How does a binder grip a surface where oily and charged side chains lie side by side? Burying the oily ones releases water favorably, but burying a charge is costly unless it finds a polar partner. That is the problem posed by a largely helical site on a bacterial VWA domain-containing protein, here faced by a nanobody.

Target sequence: MKKDYLHICVVLDASGSMDHLTQTTQNTFDEFLETQRKFPGKTVFDLFQFSDEVKHLIQKTDLSAVSRKLMSDYVCGGMTAMNDAICTAIDTLGEMFASMPDSERPEKVLVAILTDGEENASQYFSAADVKQKIEHQKNVYSWEFMFLAANQDSVIQGEQIGLAPKDCFDFHANMSGLGTVKEALVERCCAIRTFPDDKNQ

Starting nanobody: QVQLQESGGGLVQAGGSLRLSCAASGSISSLVIYGWYRQAPGKEREFVAAIASNGSTRYADSVKGRFTISRDNAKNTVYLQMNSLKPEDTAVYYCAVFDVEELLKGYWGQGTQVTVSS

Predicted starting complex, target first:
């Protein structure tokens, strides 16, 4: 694996309930990405958004090679196909890394899931499928996961998909709450880059 | 800017306990991660434990289950509770603080000696 390579994947709710926060969410994530550009080494970003369906909006983008704002195509509407989005993101990243020589694969992977609602539209994957995939990537490949949930108990929802309470974060669906999301992401990425893996915790 | 002062080190018998403290002073950001590191003579400095502002912790495998890191944000103080101490834990222990938005910037204390006798 390549040292000092962090691969960041965001799985982002784009359902209708997120519509009033579209610009705030775009700004929050563009600001987060700007903080990540300051770190040495390689940082690559992927974004999957979900509503009725899953879209891979931002693909394998090296943050050192692109300085423009990346979130402008994020738009909201529709339902919440969260299980399909998480599984699609895991499978897509896994296939992408499997096609690389081992020396080029990311040493560290973070998958952050942000939603303001419960699953209601997935057609291909169940919560059990999500749990199996998350647990496999955590236990075999030491991928790190965050579950950030508005207007619900993130620990209860995260447990159903295989996440420990320490990886689950509540926020309010407003500008202040998205500010706390940015802080949580920045802090987690700093910890991931700076400290050894804390496997099975 | 930021100054760190460790205390609580000393000589202890194997199987015993010590509690290290690190008081931070100066201009401290609200988004910091505290860490404990240690260095035995002739060895590289190694990670021991870290605690984030949200209370999340990380531990080196060699101390997991025996050491507990905690923080008191009102006092800008971090603690390391060390239980079931072994001679292999003998080292100078350093406190560090990292600003999560400042690249590679960390502030380090001067260290406190911990000696575990058999």

Structures and outcomes alike are computed rather than measured, with each change in binding reflecting how a predictive model rates that mutant's interface. Numbering runs sequentially along each chain and follows no antibody scheme.

What does one extra carbon do in the binder's CDR3 loop? V100→L enlarges a valine that rests against target V186, E187 and C190.

Result: The substitution is predicted to be severely damaging, and the starting design remains the running best. The mutant cannot be placed reliably on the target. Valine may already fill the available space against this helix.

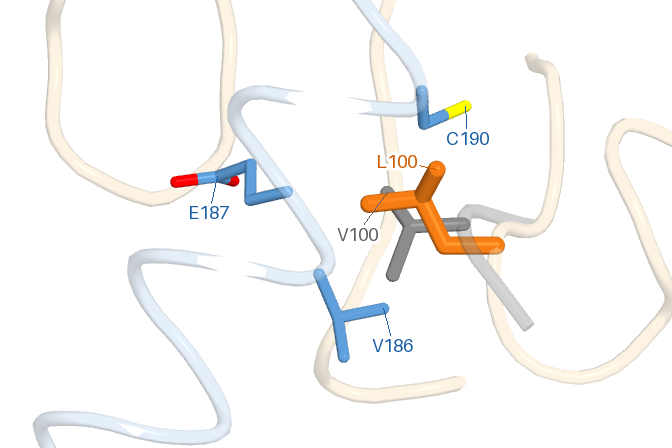
V100→L overlaid on the earlier pose near target V186, E187 and C190, with the old side chain gray, the new one orange and target residues blue. Here and below, any dashes link polar atoms that lie close in one sampled model; the text follows the consensus of the predictions, so the two can differ.

What if a charge in CDR2 is reversed, with R58→D? The arginine forms a salt bridge with target E144, lies near the like-charged R188, and touches A191, F195 and D198.

Result: This is expected to reduce affinity sharply, so arginine stays. No dependable binding geometry emerges. A short, acidic side chain would presumably forfeit the salt bridge and could repel target E144 and D198.

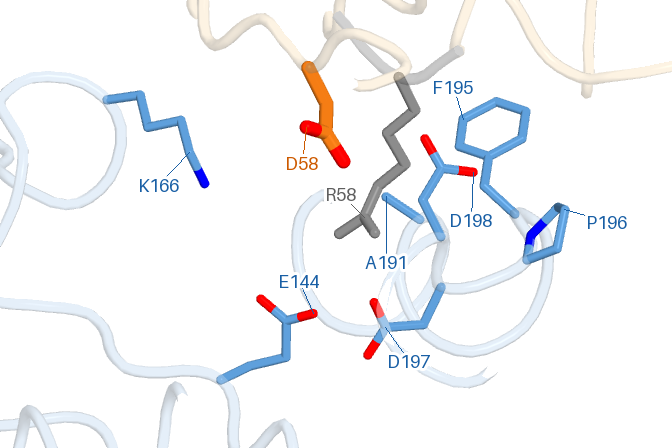
R58→D with target E144, A191, F195 and D198.

How does a hydroxyl fare in CDR1? I33→T replaces an isoleucine lying against target C190, A191 and F195.

Result: A large loss of affinity is predicted, and the running best is unchanged. The modelled complex is too uncertain to supply new contacts, but threonine, being smaller and more polar, probably covers this nonpolar patch poorly.

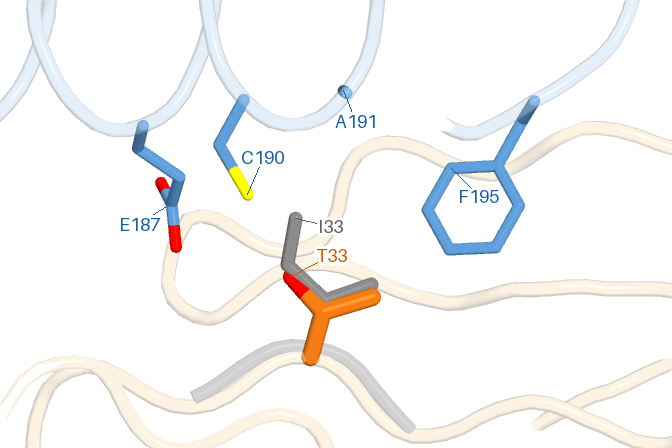
I33→T overlaid on the earlier pose, beside target C190, A191 and F195.

Suppose two side chains shrink but stay nonpolar, as in I33→V + L103→V? Binder I33 meets target C190, A191 and F195, while L103 in CDR3 leans on target K38.

Result: The pair is predicted to be highly damaging and is dropped. No convincing docked arrangement is found. Shorter side chains may leave gaps, though either substitution could be responsible.

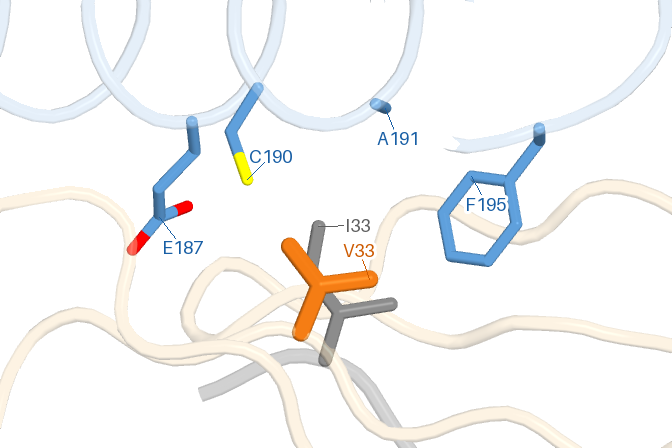
I33→V near target C190, A191 and F195.

What about a positive charge, in I33→R + L103→V? Again the isoleucine starts on the patch around target F195, and the leucine on target K38.

Result: This mutant is also expected to reduce affinity greatly, leaving the starting design in place. Its position on the target is unresolved. Arginine may be too long and polar for the patch, but its effect cannot be separated from that of L103→V.

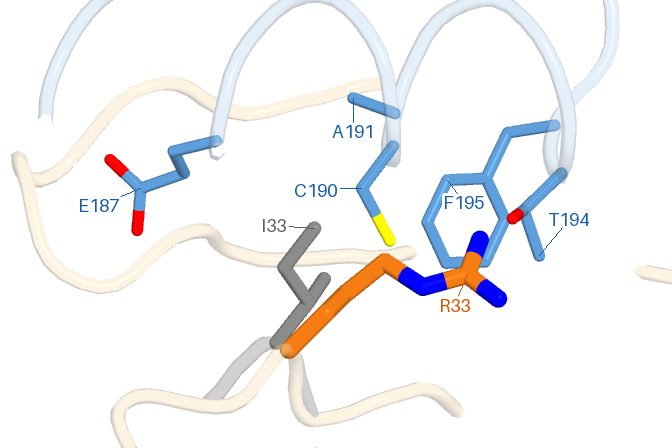
I33→R overlaid on the earlier pose, among target E187, C190, A191 and F195.

What happens when bulk moves between loops, with A52→L + F98→V? A52 in CDR2 only grazes target E187, and F98 in CDR3 contacts target F195.

Result: The combination is predicted to be advantageous and becomes the running best. Binder L52 reaches target E187 and A191, while V98 touches target C190 and F195. Framework Y37 gains contact with target F195 and a hydrogen bond to the T194 backbone, and binder R58 trades packing against F195 for a hydrogen bond to its backbone. The surfaces seem to fit more closely, although neither substitution can be credited alone.

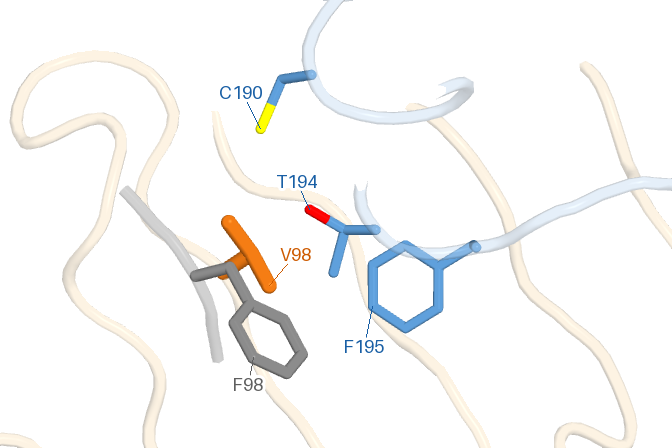
F98→V beside target C190, T194 and F195.

How does a neutral side chain compare at position 58, with R58→L? The arginine now pairs with target E144, sits near R188, touches A191 and I192, and hydrogen-bonds to the F195 backbone.

Result: Leucine is expected to reduce affinity and is not kept. It contacts only target F195. Binder K64 gains a salt bridge with target D198, but the Y37 hydrogen bond disappears, as do the contacts of binder V98 with target F195 and binder L104 with target F39. Nonpolar contact apparently cannot replace arginine's reach and polar bonds.

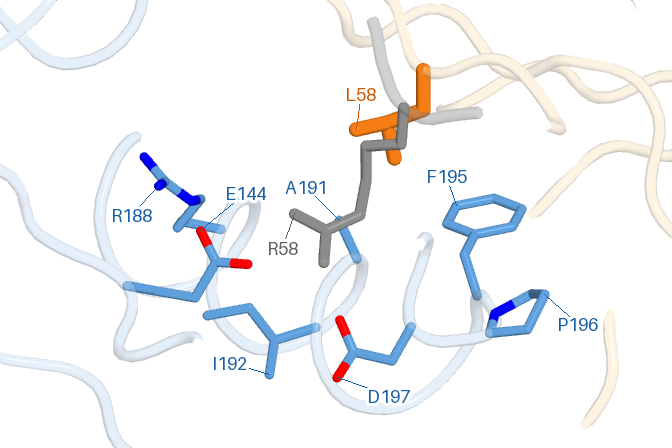
R58→L with target E144, R188, I192 and F195.

What follows from removing a side chain altogether? L104→G takes away a CDR3 leucine that lies against target F39 and P40.

Result: The change is expected to enhance affinity, and it joins the running best. Glycine only skims target F39, C190 and T194, and binder L31 loses contact with target E183. These contacts do not explain the gain.

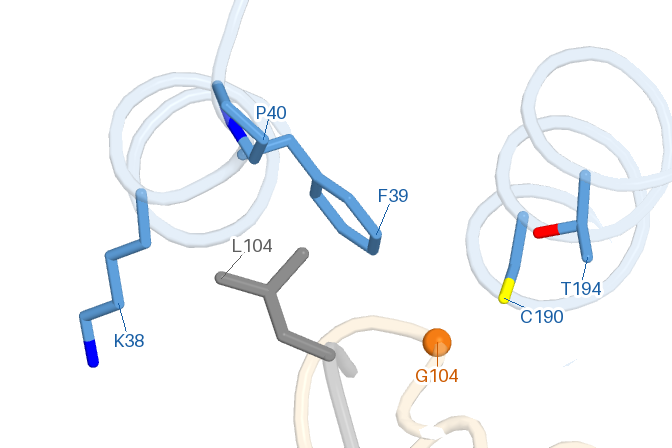
L104→G near target F39, P40, C190 and T194.

And adding a side chain where there is none? G35→M alters a CDR1 glycine that makes only glancing contact with target F195.

Result: Methionine is predicted to be very damaging, so glycine remains. No trustworthy complex is obtained. The space above the glycine may be room that the target's F195 ring needs.

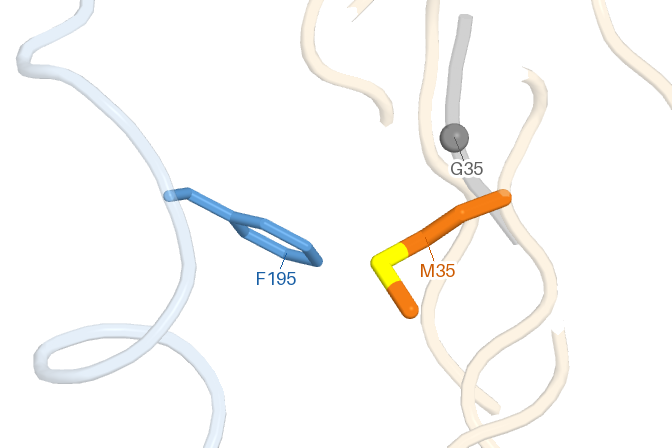
G35→M beside target F195.

What does an aromatic ring do in CDR2? N54→F replaces an asparagine that scarcely reaches target F169 and E187.

Result: This substitution is expected to enhance affinity greatly and is carried forward. Binder F54 lies against target F169, T180, E183, A184 and E187, and its backbone hydrogen-bonds to E187. Binder L31, L52 and R58 gain contacts with target E187, R188 and D198, respectively, and binder D61 no longer sits near the like-charged D198. Binder I33 loses target C190, and Y37 loses its hydrogen bond. The ring probably outweighs those losses by covering a largely unused surface, including the carbon stems of two glutamates.

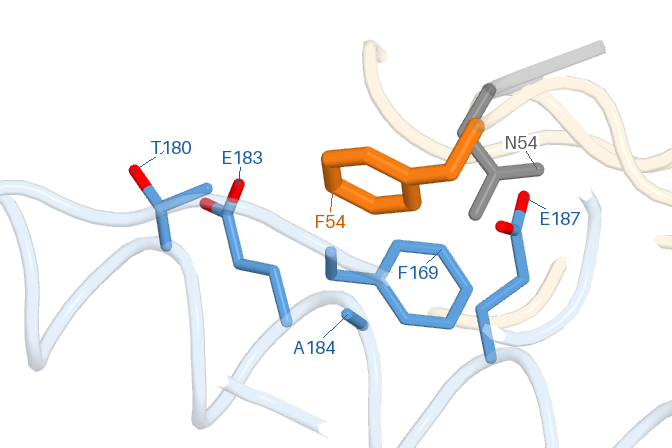
N54→F among target F169, T180, E183, A184 and E187.

What if a positive charge faces those glutamates? L31→K changes a CDR1 leucine that rests on target E183 and E187.

Result: The mutant is predicted to be strongly damaging, and leucine is retained. Lysine does form a salt bridge with target E183, but the leucine's packing is gone, along with the backbone hydrogen bond of binder F54 and the contact of binder R58 with target F195. A charge pair competing with water may be poor compensation for a close fit.

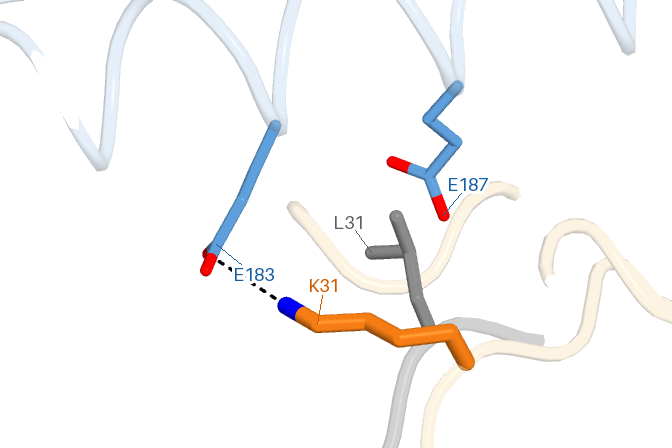
L31→K with target E183 and E187.

How does I33→R behave alone in the current running best? Here the isoleucine touches target E187, A191 and F195.

Result: Predicted affinity falls steeply, so isoleucine stays. The mutant has no well-defined placement. Arginine is thus unfavorable in this background even without L103→V, and all the mutants at position 33 are consistent with a need for a nonpolar side chain of isoleucine's size.

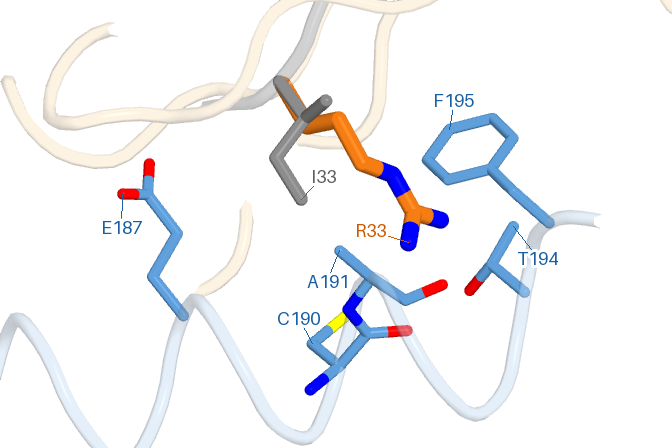
I33→R overlaid on the earlier pose, near target E187, A191 and F195.

What comes of trimming position 58 to its backbone, with R58→G? At this stage the arginine bridges to target E144, neighbors R188, and touches F195 and D198.

Result: Glycine is expected to reduce affinity by a wide margin and is discarded. It makes only faint contact with target D198. Binder F54 also loses its backbone hydrogen bond, and K64 its salt bridge to target D198, suggesting that arginine helps steady the surrounding interface.

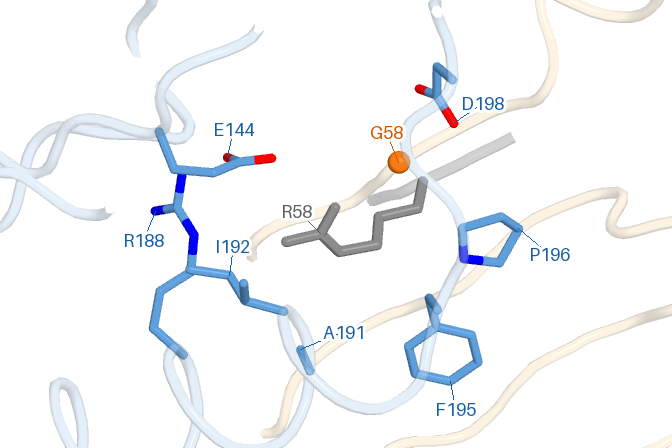
R58→G near target E144, R188, F195 and D198.

How does an amide compare with a hydroxyl in CDR2? S56→N replaces a serine that hydrogen-bonds to the backbone of target K166.

Result: The substitution is predicted to be tolerated, with essentially no change, and the running best keeps serine. Asparagine preserves the bond, adds another to target D167 and touches R188. The backbone of binder T57 gains a hydrogen bond to target K166, while binder R58 loses contact with target D198. The new bonds may merely replace ones made with water.

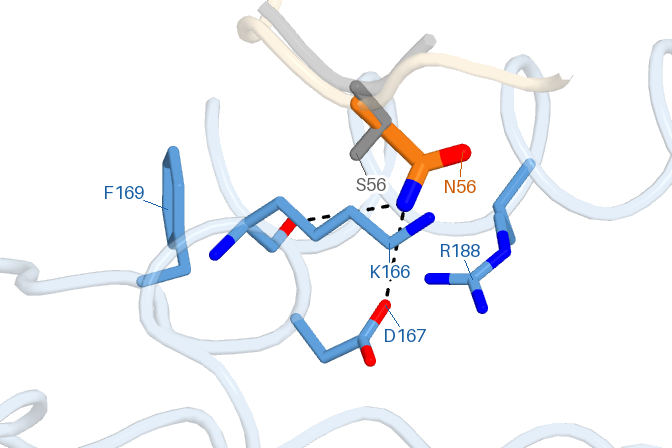
S56→N with target K166, D167 and R188.

What do two conservative CDR2 substitutions, T57→N + R58→K, do together? The threonine just brushes target K166 and D198, while the arginine pairs with target E144 near R188 and contacts F195 and D198.

Result: Together they are predicted to be damaging, and neither is adopted. Binder N57 has no consistent target contact, and K58 hardly meets target F195 and makes no salt bridge. Binder I33 and S56 gain packing, but Y37 and L52 lose some, and S53 loses a hydrogen bond to target E187. Positive charge alone may be insufficient at position 58, though T57→N could share the blame.

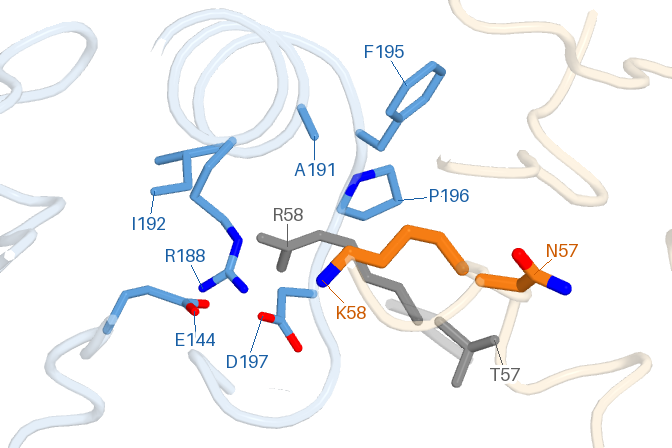
T57→N + R58→K near target E144, R188 and F195.

The best design overall carries A52→L + N54→F + F98→V + L104→G. Its interface is modelled with confidence, and it is predicted to bind far better than the starting nanobody.

Final sequence: QVQLQESGGGLVQAGGSLRLSCAASGSISSLVIYGWYRQAPGKEREFVAAILSFGSTRYADSVKGRFTISRDNAKNTVYLQMNSLKPEDTAVYYCAVVDVEELGKGYWGQGTQVTVSS

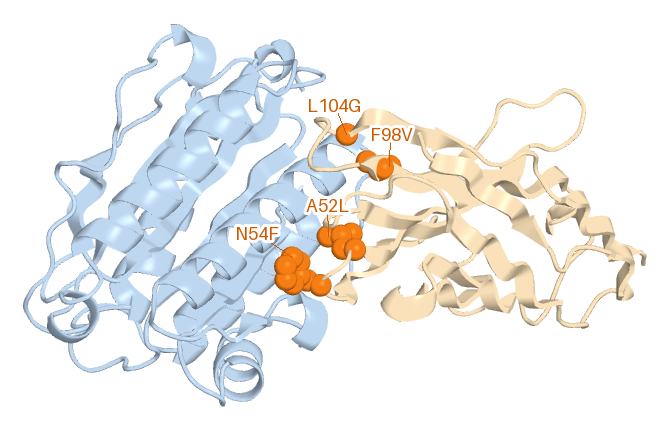
The final complex, with the target pale blue, the binder pale orange and side chains that differ from the start as orange spheres.

What, then, does this target want? The predictions favor nonpolar cover for target F195, supplied by binder I33, Y37, F47 and A50, with G35 left small. Along the target helix from T180 to T194, they favor an aromatic ring at binder position 54 and aliphatic side chains at 31 and 100. Binder L52 and V98 are supported as a pair, and glycine is preferred to leucine at 104.

Around that core, the favored design offers polar partners: binder R58 for target E144, K64 for target D198, and S53 and the F54 backbone for target E187. Position 56 accepts serine or asparagine. The predictions argue against replacing R58, putting lysine at 31 or polar side chains at 33, and adding bulk at 35 or 100.